Antibody Fv design against a Thermoprotei DUF4443 protein

The target was a DUF4443 domain-containing protein from a Thermoprotei archaeon.

Target sequence: MRLEELVVLLTIRYCGRAGRYQLSELLGLGEGKIRRILNKLKSEDLIEVKRGGSKLTEKGEKAIEEALAKMRVKKAIFFRGLEDDLKDKLLVCFQLKSVELGNIIELRDIAVREGAEGALIGVVKNREIFLPPDLGFLSKYFPKMWKYLKKSLIFEPSDVVVLSFSKDYGKALAGGIAIVRRLSARNL

Starting heavy and light chains, each numbered sequentially: VH: QVQLVQSGAEVKKPGASVKVSCKASGYDFHAYRISWVRQAPGQGIEWMGWILALLLQINYAQKVQGRVTMTTDRSTSTAYMDLRSLRSDDTAVYYCARDPRIKVEGDTPDADRVVWGQGTTVTVSS VL: DVVMTQSPLSLPVTLGQPASISCRSSQSLLDSNGNTNLNWFQQRPGQSPRRLIYKASNRESGVPDRFSGSGSGTDFTLKISRVEAEDVGFYYCMQDFQSTYTFGGGTKVEIK

Modelled complex:
């Protein structure tokens, strides 16, 4: 599966159902490019056209899960920011199997280079999310987000949590995927 | 106690650069925005930008974008504002300020207040 | 960017009397949560600024109750119910509705 195809599938899953215009606006891609991608996804039976736009098939859901698993991603969730510093931003969250992080600032710079406004990278520790190298627990700085993530993720020790954020959906998603791809390449 | 201590006064020629420091103490430095403002003699307050180290976010005022760089050094809890290509109308007192945030359990006593540095006079003259 | 306009530019006052300062924004400062993102700052002679009011009407801790803020949308007012000698100085409104902040031009309060 090509990265652009995964991006479109994840976006359709987030919306439940999405038309070409909506996908073009969300992703910042031309309608012609979106149509080409949708035609390919339809030809592979990964989406079906319904009244009001494209929807994932059961095969499409499985294709997303397989593509995410190849990148060591256990879960992907998208939500609006709950804290003042993240209000009006979309957060794209990826939970990955344990992987060596290296320099946290370099990982955040990857997301910013893709157009995101920033990223948070954490590690599951003591059933919470710790912000390396020594920033402490996410719950200290973002208690509302922590309450949501605690209900939404399955916490296994040493799992990695990547949170990319932006007012722009497409940029937040691009930032998060770029970090995930960098991290998944390190442990091949 | 929350405190912001700025570097000393600077005299510069047009075309030079100036880097003002703002050393923070008494709180989790990286968790709060640091704003920079300036005030020319006899003039009002002009916001220049803010930086938030925790999220690696920076916003500059449009008027100074392209000439200003804001950075932090977390190991010393110090924020920096570097203004390039100085002109005489950059003569001002420059202030750093810690923006407030929603106070959370275990946070510092002053989390919900704006805290100001003492100011740094920058004079640009030929 | 949001433009903030203050009036008057100079406000001579009599000790013990009320004072009122107006601020207008070029667009609404009301956010989707119902908060009005308007702040008031005081700067006494020779001192750093300090915030008096946030979210249009909330006093910052330690600010005397003679200071009050009001207004919504684009029109805002700072009131001093009884002016004291230490209230001399400059007053600024400031918007933090957007990620980029802007200040009003300021109002000088002085004893006549």
């Amino acid at each position: 599966m090509r990265l652009e195809e995964l991006v479109v599938l994840l976006t359709i899953r987030y919306c439940g159902r999405a038309g070409r215009y909506q996908l073009s606006e969300l992703l910042g891609l031309g309608e012609g490019k979106i149509r080409r991608i949708l035609n390919k996804l339809k030809s592979e039976d990964l989406i079906e056209v319904k009244r009001g736009g494209s929807k994932l098939t059961e095969k499409g859901e499985k294709a997303i899960e397989e593509a995410l698993a190849k990148m060591r991603v256990k879960k992907a969730i998208f939500f609006r920011g709950l804290e003042d510093d993240l209000k009006d931003k979309l957060l794209v969250c990826f939970q990955l199997k344990s992987v060596e992080l290296g320099n946290i600032i370099e990982l955040r710079d990857i997301a910013v280079r893709e157009g995101a406004e920033g990223a948070l990278i954490g590690v599951v520790k003591n059933r919470e999310i710790f912000l390396p190298p020594d920033l402490g627990f996410l719950s200290k700085y973002f208690p509302k987000m922590w309450k949501y993530l605690k209900k939404s993720l399955i916490f296994e020790p040493s799992d990695v949590v990547v949170l990319s954020f932006s007012k722009d959906y497409g940029k937040a998603l691009a930032g998060g995927i770029a970090i995930v791809r960098r991290l998944s390449a390190r442990n091949l | 106690q929350v405190q912001l201590v700025q570097s000393g006064a600077e005299v510069k020629k047009p075309g030079a650069s100036v880097k003002v420091s703002c050393k923070a103490s008494g709180y989790d430095f990286h968790a709060y925005r640091i704003s920079w403002v300036r005030q020319a003699p006899g003039q009002g307050i002009e916001w220049m930008g803010w930086i938030l180290a925790l999220l690696l976010q920076i916003n500059y005022a449009q008027k100074v974008q392209g000439r200003v760089t804001m950075t932090t050094d977390r190991s010393t809890s110090t924020a920096y504002m570097d203004l390039r290509s100085l002109r005489s109308d950059d003569t001002a007192v420059y202030y750093c300020a810690r923006d407030p945030r929603i106070k959370v359990e275990g946070d510092t006593p002053d989390a919900d207040r704006v805290v100001w540095g003492q100011g740094t006079t920058v004079t640009v003259s030929s | 960017d949001v433009v903030m306009t203050q009036s008057p530019l100079s406000l001579p006052v009599t000790l013990g009397q009320p004072a009122s300062i107006s601020c207008r924004s070029s667009q609404s400062l009301l956010d989707s949560n119902g908060n009005t993102n308007l702040n008031w700052f005081q700067q006494r002679p020779g001192q750093s600024p300090r915030r008096l009011i946030y979210k249009a009407s909330n006093r910052e801790s330690g600010v005397p109750d003679r200071f009050s803020g009001s207004g919504s949308g684009t029109d805002f007012t700072l009131k001093i119910s009884r002016v004291e000698a230490e209230d001399v100085g400059f007053y600024y409104c400031m918007q933090d509705f957007q990620s980029t902040y802007t200040f009003g031009g300021g109002t000088k309060v002085e004893i006549k």

All structures and effects on binding described here were inferred from computational predictions, and none was measured.

Round 1 tested heavy L54I with light N33D, which together improved predicted binding. In CDR-H2, heavy I54 lay against target Y141 and F142 as the leucine had, keeping a hydrophobic side chain on these aromatic rings. In CDR-L1, light N33 had made no lasting contact, and the new aspartate sat near the like charge of target D84. Heavy I102 also lost its contact with D84. These contacts did not explain the gain, but both swaps entered the working design.

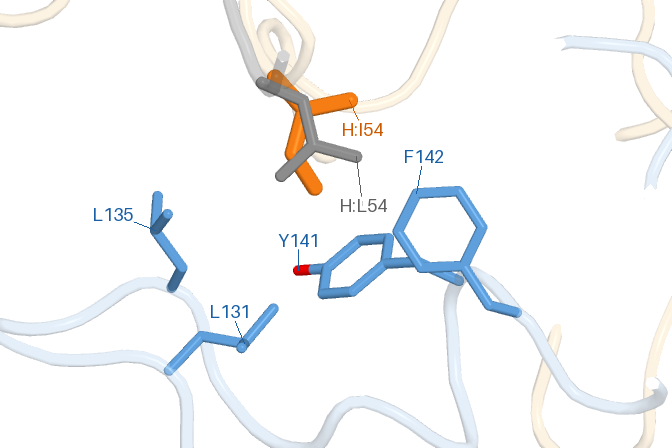
Heavy L54I beside target L131, L135, Y141 and F142, with the old side chain gray, the new one orange and target residues blue. In every panel, a dashed line is a polar contact in that particular model; some don't hold up in repeat predictions, and the text doesn't count them.

In round 2, the affinity predicted for heavy L52Y fell far below that of the working design. The CDR-H2 leucine had rested against target D85, whereas the tyrosine variant could not be placed reliably on the target. The larger ring may not have fitted there. Leucine was retained.

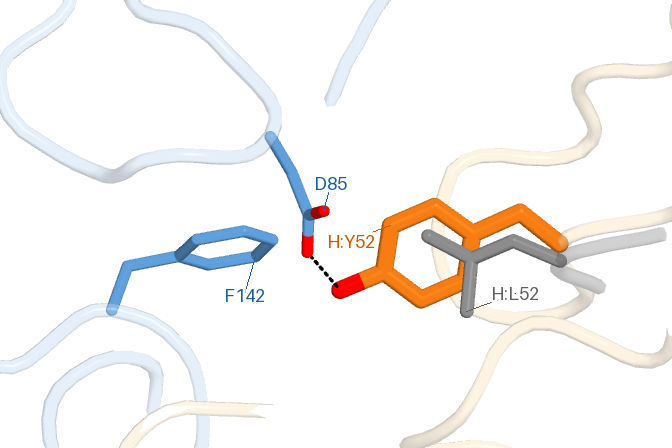
Heavy L52Y with target D85 and F142.

Round 3 brought heavy H30Y, a likely gain in modelled affinity. The CDR-H1 histidine had touched target L135 and Y141 and hydrogen-bonded to the latter. Tyrosine kept only the L135 contact, while nearby heavy D28 began to pack against target K140. A larger aromatic ring may have suited the leucine surface, though the contacts gave no clear explanation. The swap was kept.

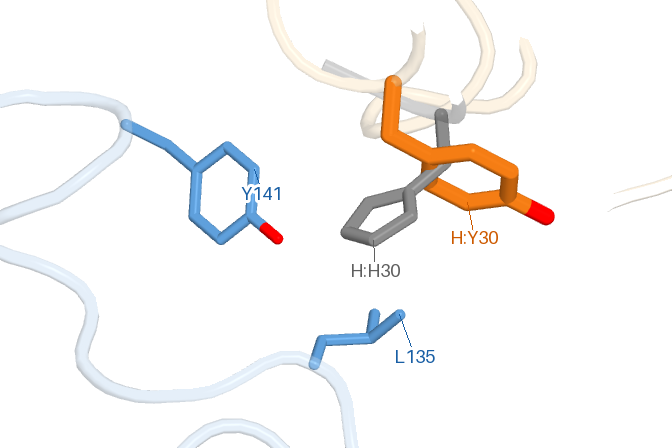
Heavy H30Y with target L135 and Y141.

Round 4 paired heavy Q57T with heavy P100K, and the pair was predicted to help binding. In CDR-H2, glutamine had touched target F165 and hydrogen-bonded to the backbone of target E117. The shorter, branched threonine kept only F165, a reasonable partner for its methyl group. Position 100 in CDR-H3 had no persistent contact with either side chain.

Elsewhere, heavy Y30 gained a hydrogen bond to target D134 and contact with target Y141, and heavy I102 settled against target D85, while heavy D28 lost its packing against target K140. The benefit may have come partly from these adjustments, and both swaps were carried forward.

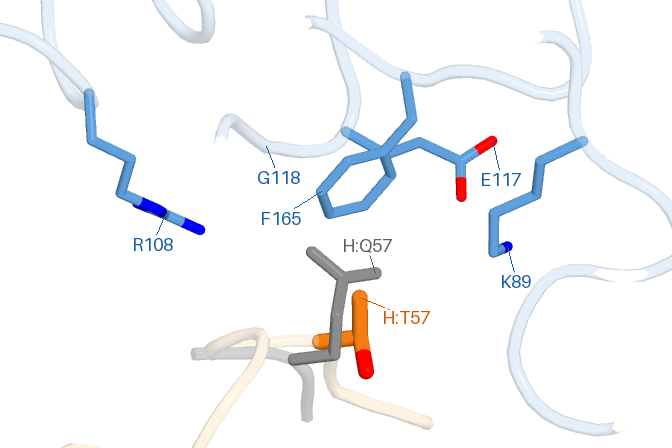
Heavy Q57T with target K89, R108, E117, G118 and F165.

In round 5, heavy R33Y with heavy L55D trailed the working design by a wide margin in computed affinity. Heavy R33 in CDR-H1 had formed a salt bridge with target D85, and heavy L55 in CDR-H2 had nestled among target L86, L120, F142 and F165. The variant had no dependable binding orientation. Putting a carboxylate into that hydrophobic patch was the likelier cause, since a charge is costly to remove from water, but the swaps were not separated here. Both were discarded.

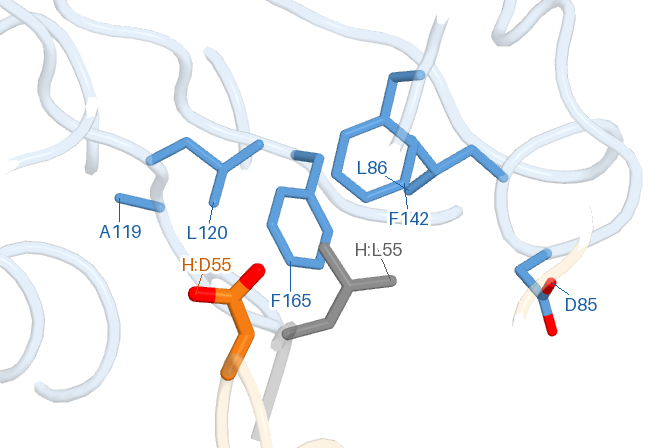
Heavy L55D laid onto the earlier design's pose, with target D85, L86, A119, L120, F142 and F165.

Round 6 combined heavy D28K and heavy V104T, for what was probably a large loss in predicted affinity. Heavy D28 in CDR-H1 had made a salt bridge to target K140 while hydrogen-bonding to and lying against target Y141. Heavy V104 in CDR-H3 had touched target P143. The modelled complex became uncertain. Lysine would have faced another positive charge and threonine would have made a nonpolar contact more polar, so either could have contributed. Neither was kept.

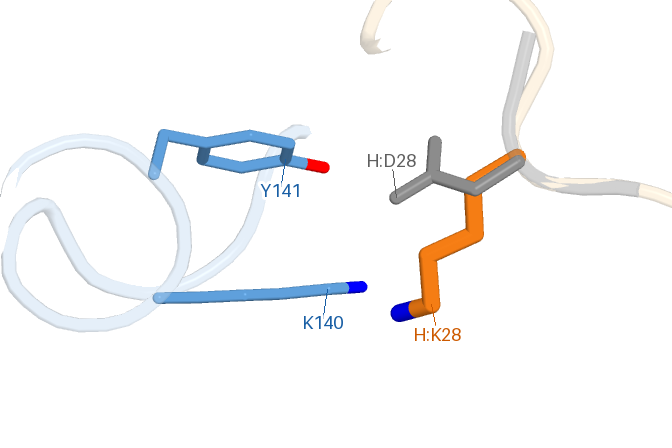
Heavy D28K laid onto the earlier design's pose, with target K140 and Y141.

Round 7 tested heavy R33Y, heavy D99F and light T100S, which strengthened predicted binding. Heavy Y33 replaced the arginine's salt bridge to target D85 with a hydrogen bond and packing against the same residue, and heavy L52 lost its contact there. Heavy position 99 in CDR-H3 and light position 100 in CDR-L3 had no stable target contact before or after, so any effect from them was presumably indirect.

No single swap could be credited, but the salt bridge was evidently dispensable in this setting, which pointed further toward heavy L55D as the problem in round 5. All three swaps joined the working design.

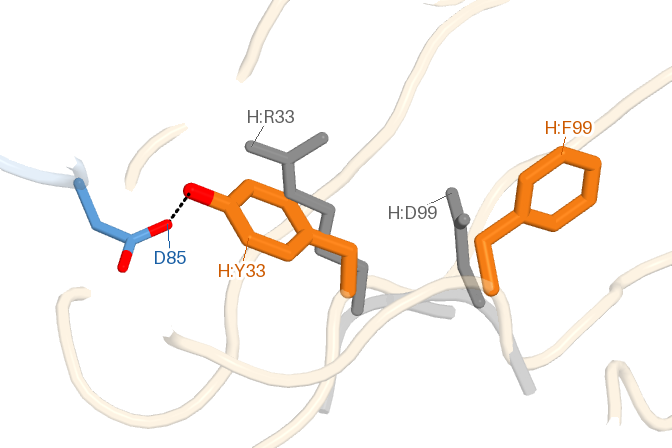
Heavy R33Y and heavy D99F with target D85.

In round 8, the expected affinity with heavy D28E and heavy K103D was far below that of the working design. Heavy K103 in CDR-H3 had lain against target D84 and formed a salt bridge with it, while its backbone hydrogen-bonded to target D85. The variant yielded no trustworthy complex. Aspartate at 103 would have brought a negative charge to this acidic loop. Glutamate at 28 preserved the charge, but its extra length may have disturbed the fit to target K140 and Y141. Both swaps were dropped.

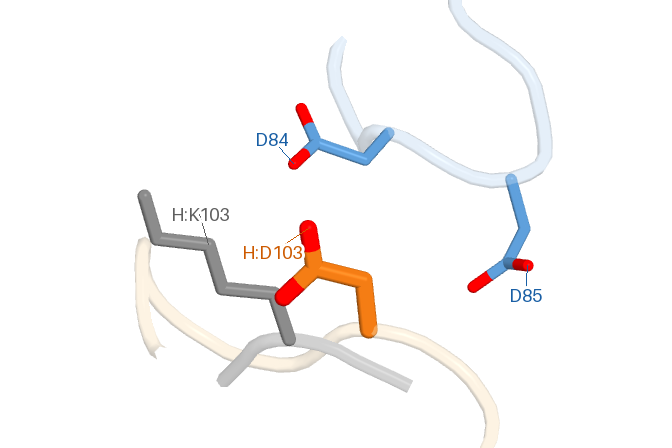
Heavy K103D with target D84 and D85.

Round 9 made the single swap heavy L56W, a probable loss in modelled affinity. The CDR-H2 leucine had rested on target R108, with a hydrogen bond from the binder backbone to that arginine. Tryptophan preserved both interactions and also reached target I105. The contacts did not account for the decline, and the extra surface evidently brought no net benefit. Leucine stayed.

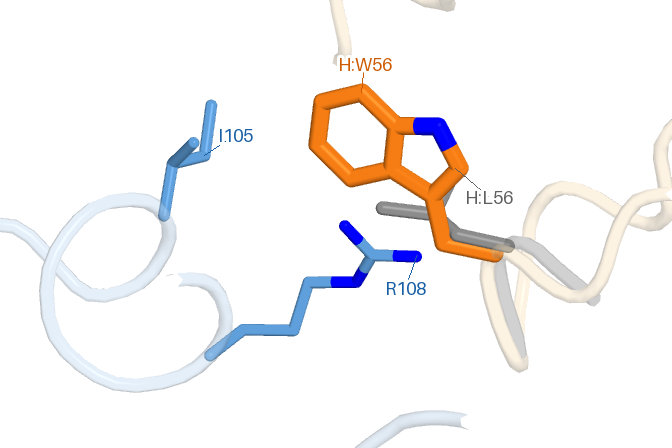
Heavy L56W with target I105 and R108.

Round 10 paired heavy D28Y with heavy V104P, which sharply weakened predicted binding. No reliable arrangement with the target emerged. Tyrosine could not supply the aspartate's salt bridge to target K140, and proline may have constrained CDR-H3 where valine had met target P143. Their effects could not be separated, and both were rejected.

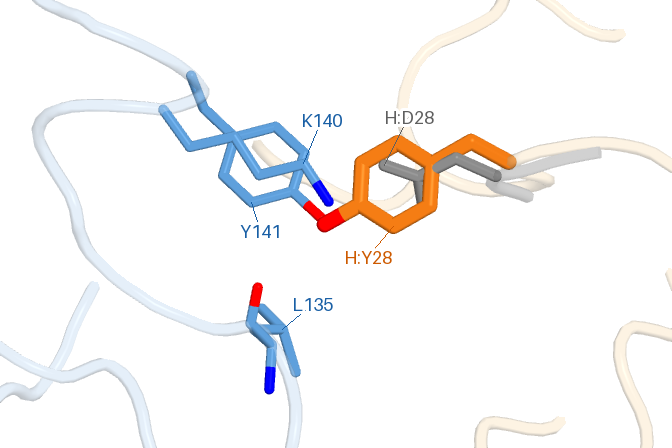
Heavy D28Y laid onto the earlier design's pose, with target L135, K140 and Y141.

In round 11, heavy D28W alone left computed affinity far behind that of the working design. The aspartate had engaged target K140 and Y141, but with a bulky, neutral indole in its place the binder's position became uncertain. Changing this residue was therefore enough for a large loss. A need for a short, acidic side chain would also fit the lysine, glutamate and tyrosine variants. Aspartate was retained.

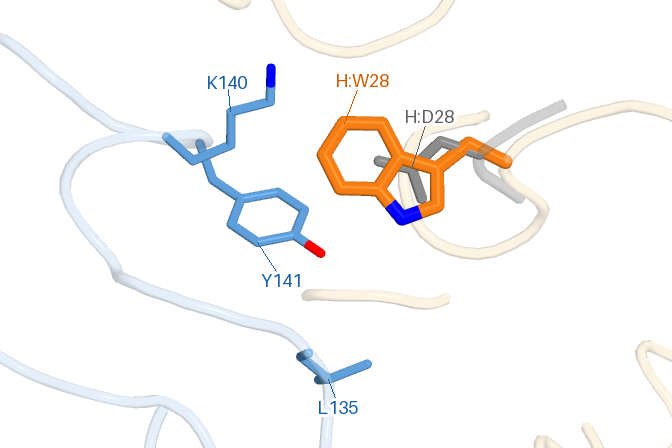
Heavy D28W with target L135, K140 and Y141.

Round 12 combined heavy Y33K and heavy I102G, and predicted affinity went down. Lysine made no lasting contact where tyrosine had packed against and hydrogen-bonded to target D85. In CDR-H3, isoleucine had lain against target D85 and Y141, whereas glycine only grazed target D84. Heavy K103 lost its packing and salt bridge with D84, and heavy Y30 lost its hydrogen bond to target D134.

Heavy L52 returned to target D85, and heavy R101 formed a salt bridge with it and a hydrogen bond to the target Y141 backbone. These apparently did not make up for the lost interactions, and neither swap was kept.

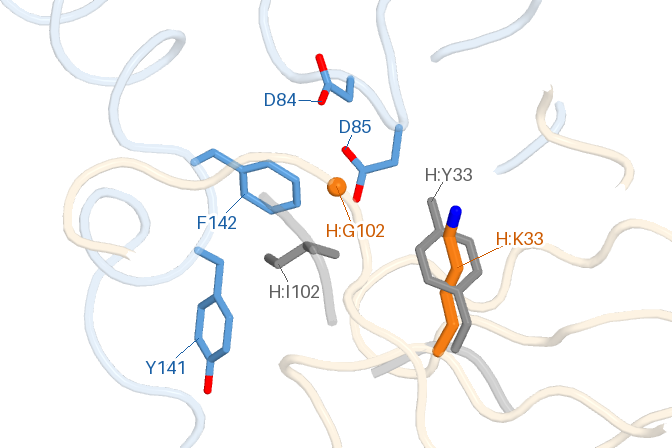
Heavy I102G and heavy Y33K with target D84, D85, Y141 and F142.

Round 13 tested heavy A31T with heavy I54V, which greatly reduced predicted binding. Heavy A31 in CDR-H1 had sat against target Y141, and heavy I54 had covered target L135, Y141 and F142. The variant gave no credible placement. Threonine may have crowded the tyrosine, or valine may have been too short for a patch that both leucine and isoleucine had reached. Both were discarded.

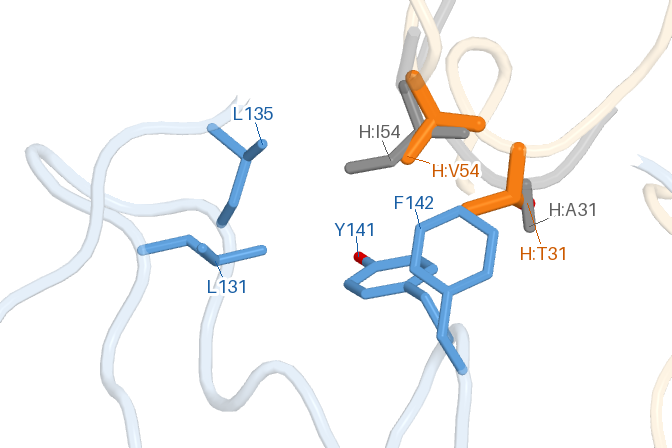
Heavy I54V and heavy A31T laid onto the earlier design's pose, with target L131, L135, Y141 and F142.

In round 14, heavy T57Q restored the starting residue, and modelled affinity fell far short of the working design's. Threonine had packed against target F165, while glutamine only brushed target D85, K89, R108, E117 and F165 and did not recover its earlier backbone hydrogen bond. This isolated a preference for threonine in the current background, perhaps because a compact, branched side chain sat more steadily on the ring. Threonine stayed.

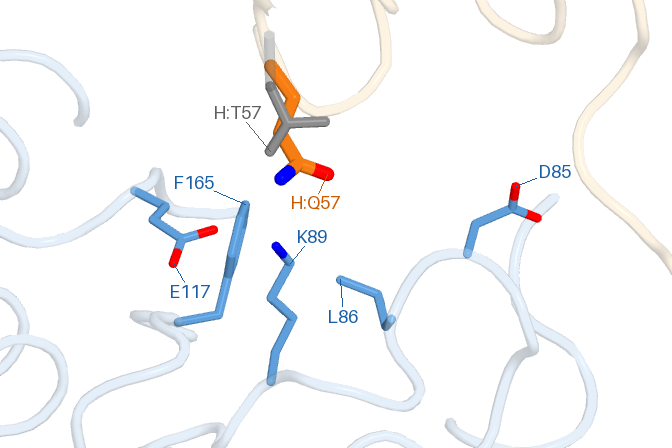
Heavy T57Q with target D85, L86, K89, E117 and F165.

Round 15 combined heavy D28S, heavy A31T and heavy T57S, for a likely large loss in computed affinity. Heavy S28 held none of the aspartate's contacts with target K140 and Y141, although heavy T31 still touched Y141. Heavy S57, lacking threonine's methyl group, traded target F165 for a hydrogen bond to the target E117 backbone.

The binder also shifted. Heavy L55 left target L120 and made a backbone-to-backbone hydrogen bond with target A119, which heavy L56 now touched, and framework residue heavy R74 formed a salt bridge with target D134. Heavy Y30 lost its hydrogen bond to D134, and heavy V104 left target P143. The loss fitted the earlier sensitivity at positions 28 and 57 but could not be assigned to one swap. None was kept.

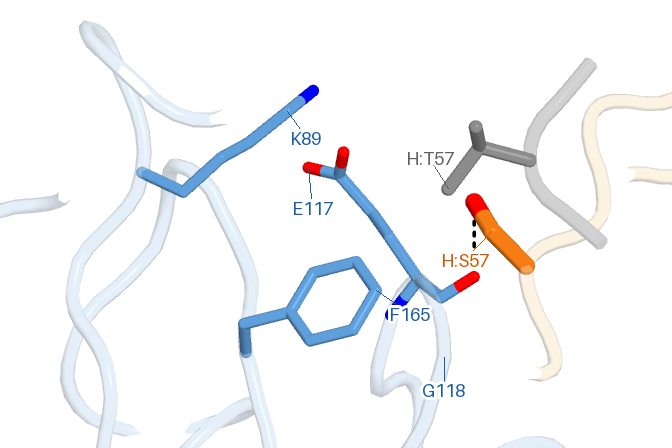
Heavy T57S with target K89, E117, G118 and F165.

The best design overall came from round 7. It carried heavy H30Y, R33Y, L54I, Q57T, D99F and P100K with light N33D and T100S, and was predicted to bind far better than the start, through a confidently modelled interface.

Final sequences: VH: QVQLVQSGAEVKKPGASVKVSCKASGYDFYAYYISWVRQAPGQGIEWMGWILAILLTINYAQKVQGRVTMTTDRSTSTAYMDLRSLRSDDTAVYYCARFKRIKVEGDTPDADRVVWGQGTTVTVSS VL: DVVMTQSPLSLPVTLGQPASISCRSSQSLLDSDGNTNLNWFQQRPGQSPRRLIYKASNRESGVPDRFSGSGSGTDFTLKISRVEAEDVGFYYCMQDFQSSYTFGGGTKVEIK

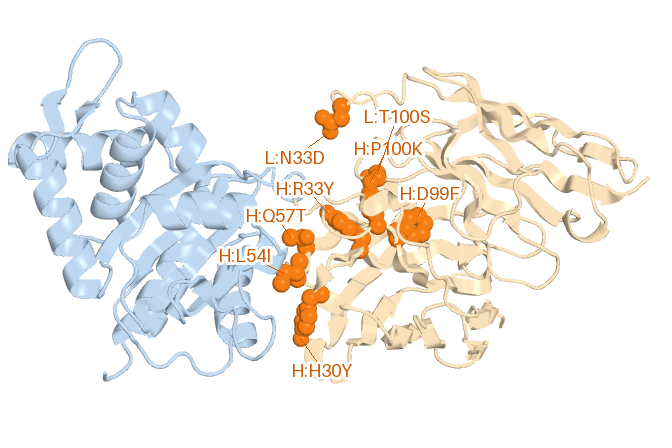
The whole final complex, with the target pale blue, the binder pale orange and side chains that differ from the start as orange spheres.

The predictions favored a hydrophobic CDR-H2, with heavy I54 on target L135, Y141 and F142, heavy L55 among target L86, L120, F142 and F165, and compact heavy T57 on F165. In CDR-H1 they favored a short acid at heavy 28 for target K140 and Y141, and tyrosine at heavy 30 for target D134, L135 and Y141. Single swaps supported the choices at 28, 30 and 57 most directly.

With less direct support, they favored small heavy A31 against target Y141, and heavy Y33, I102 and positively charged K103 around the acidic target D84 and D85. Heavy V104 on target P143 and an untested salt bridge from heavy E105 to target K147 extended the interface. The predictions argued against replacing heavy D28, placing tyrosine at heavy 52 or tryptophan at heavy 56, and restoring glutamine at heavy 57. On the evidence of combined swaps, they also disfavored an acid at heavy 55 or 103 and smaller side chains at heavy 54 or 102.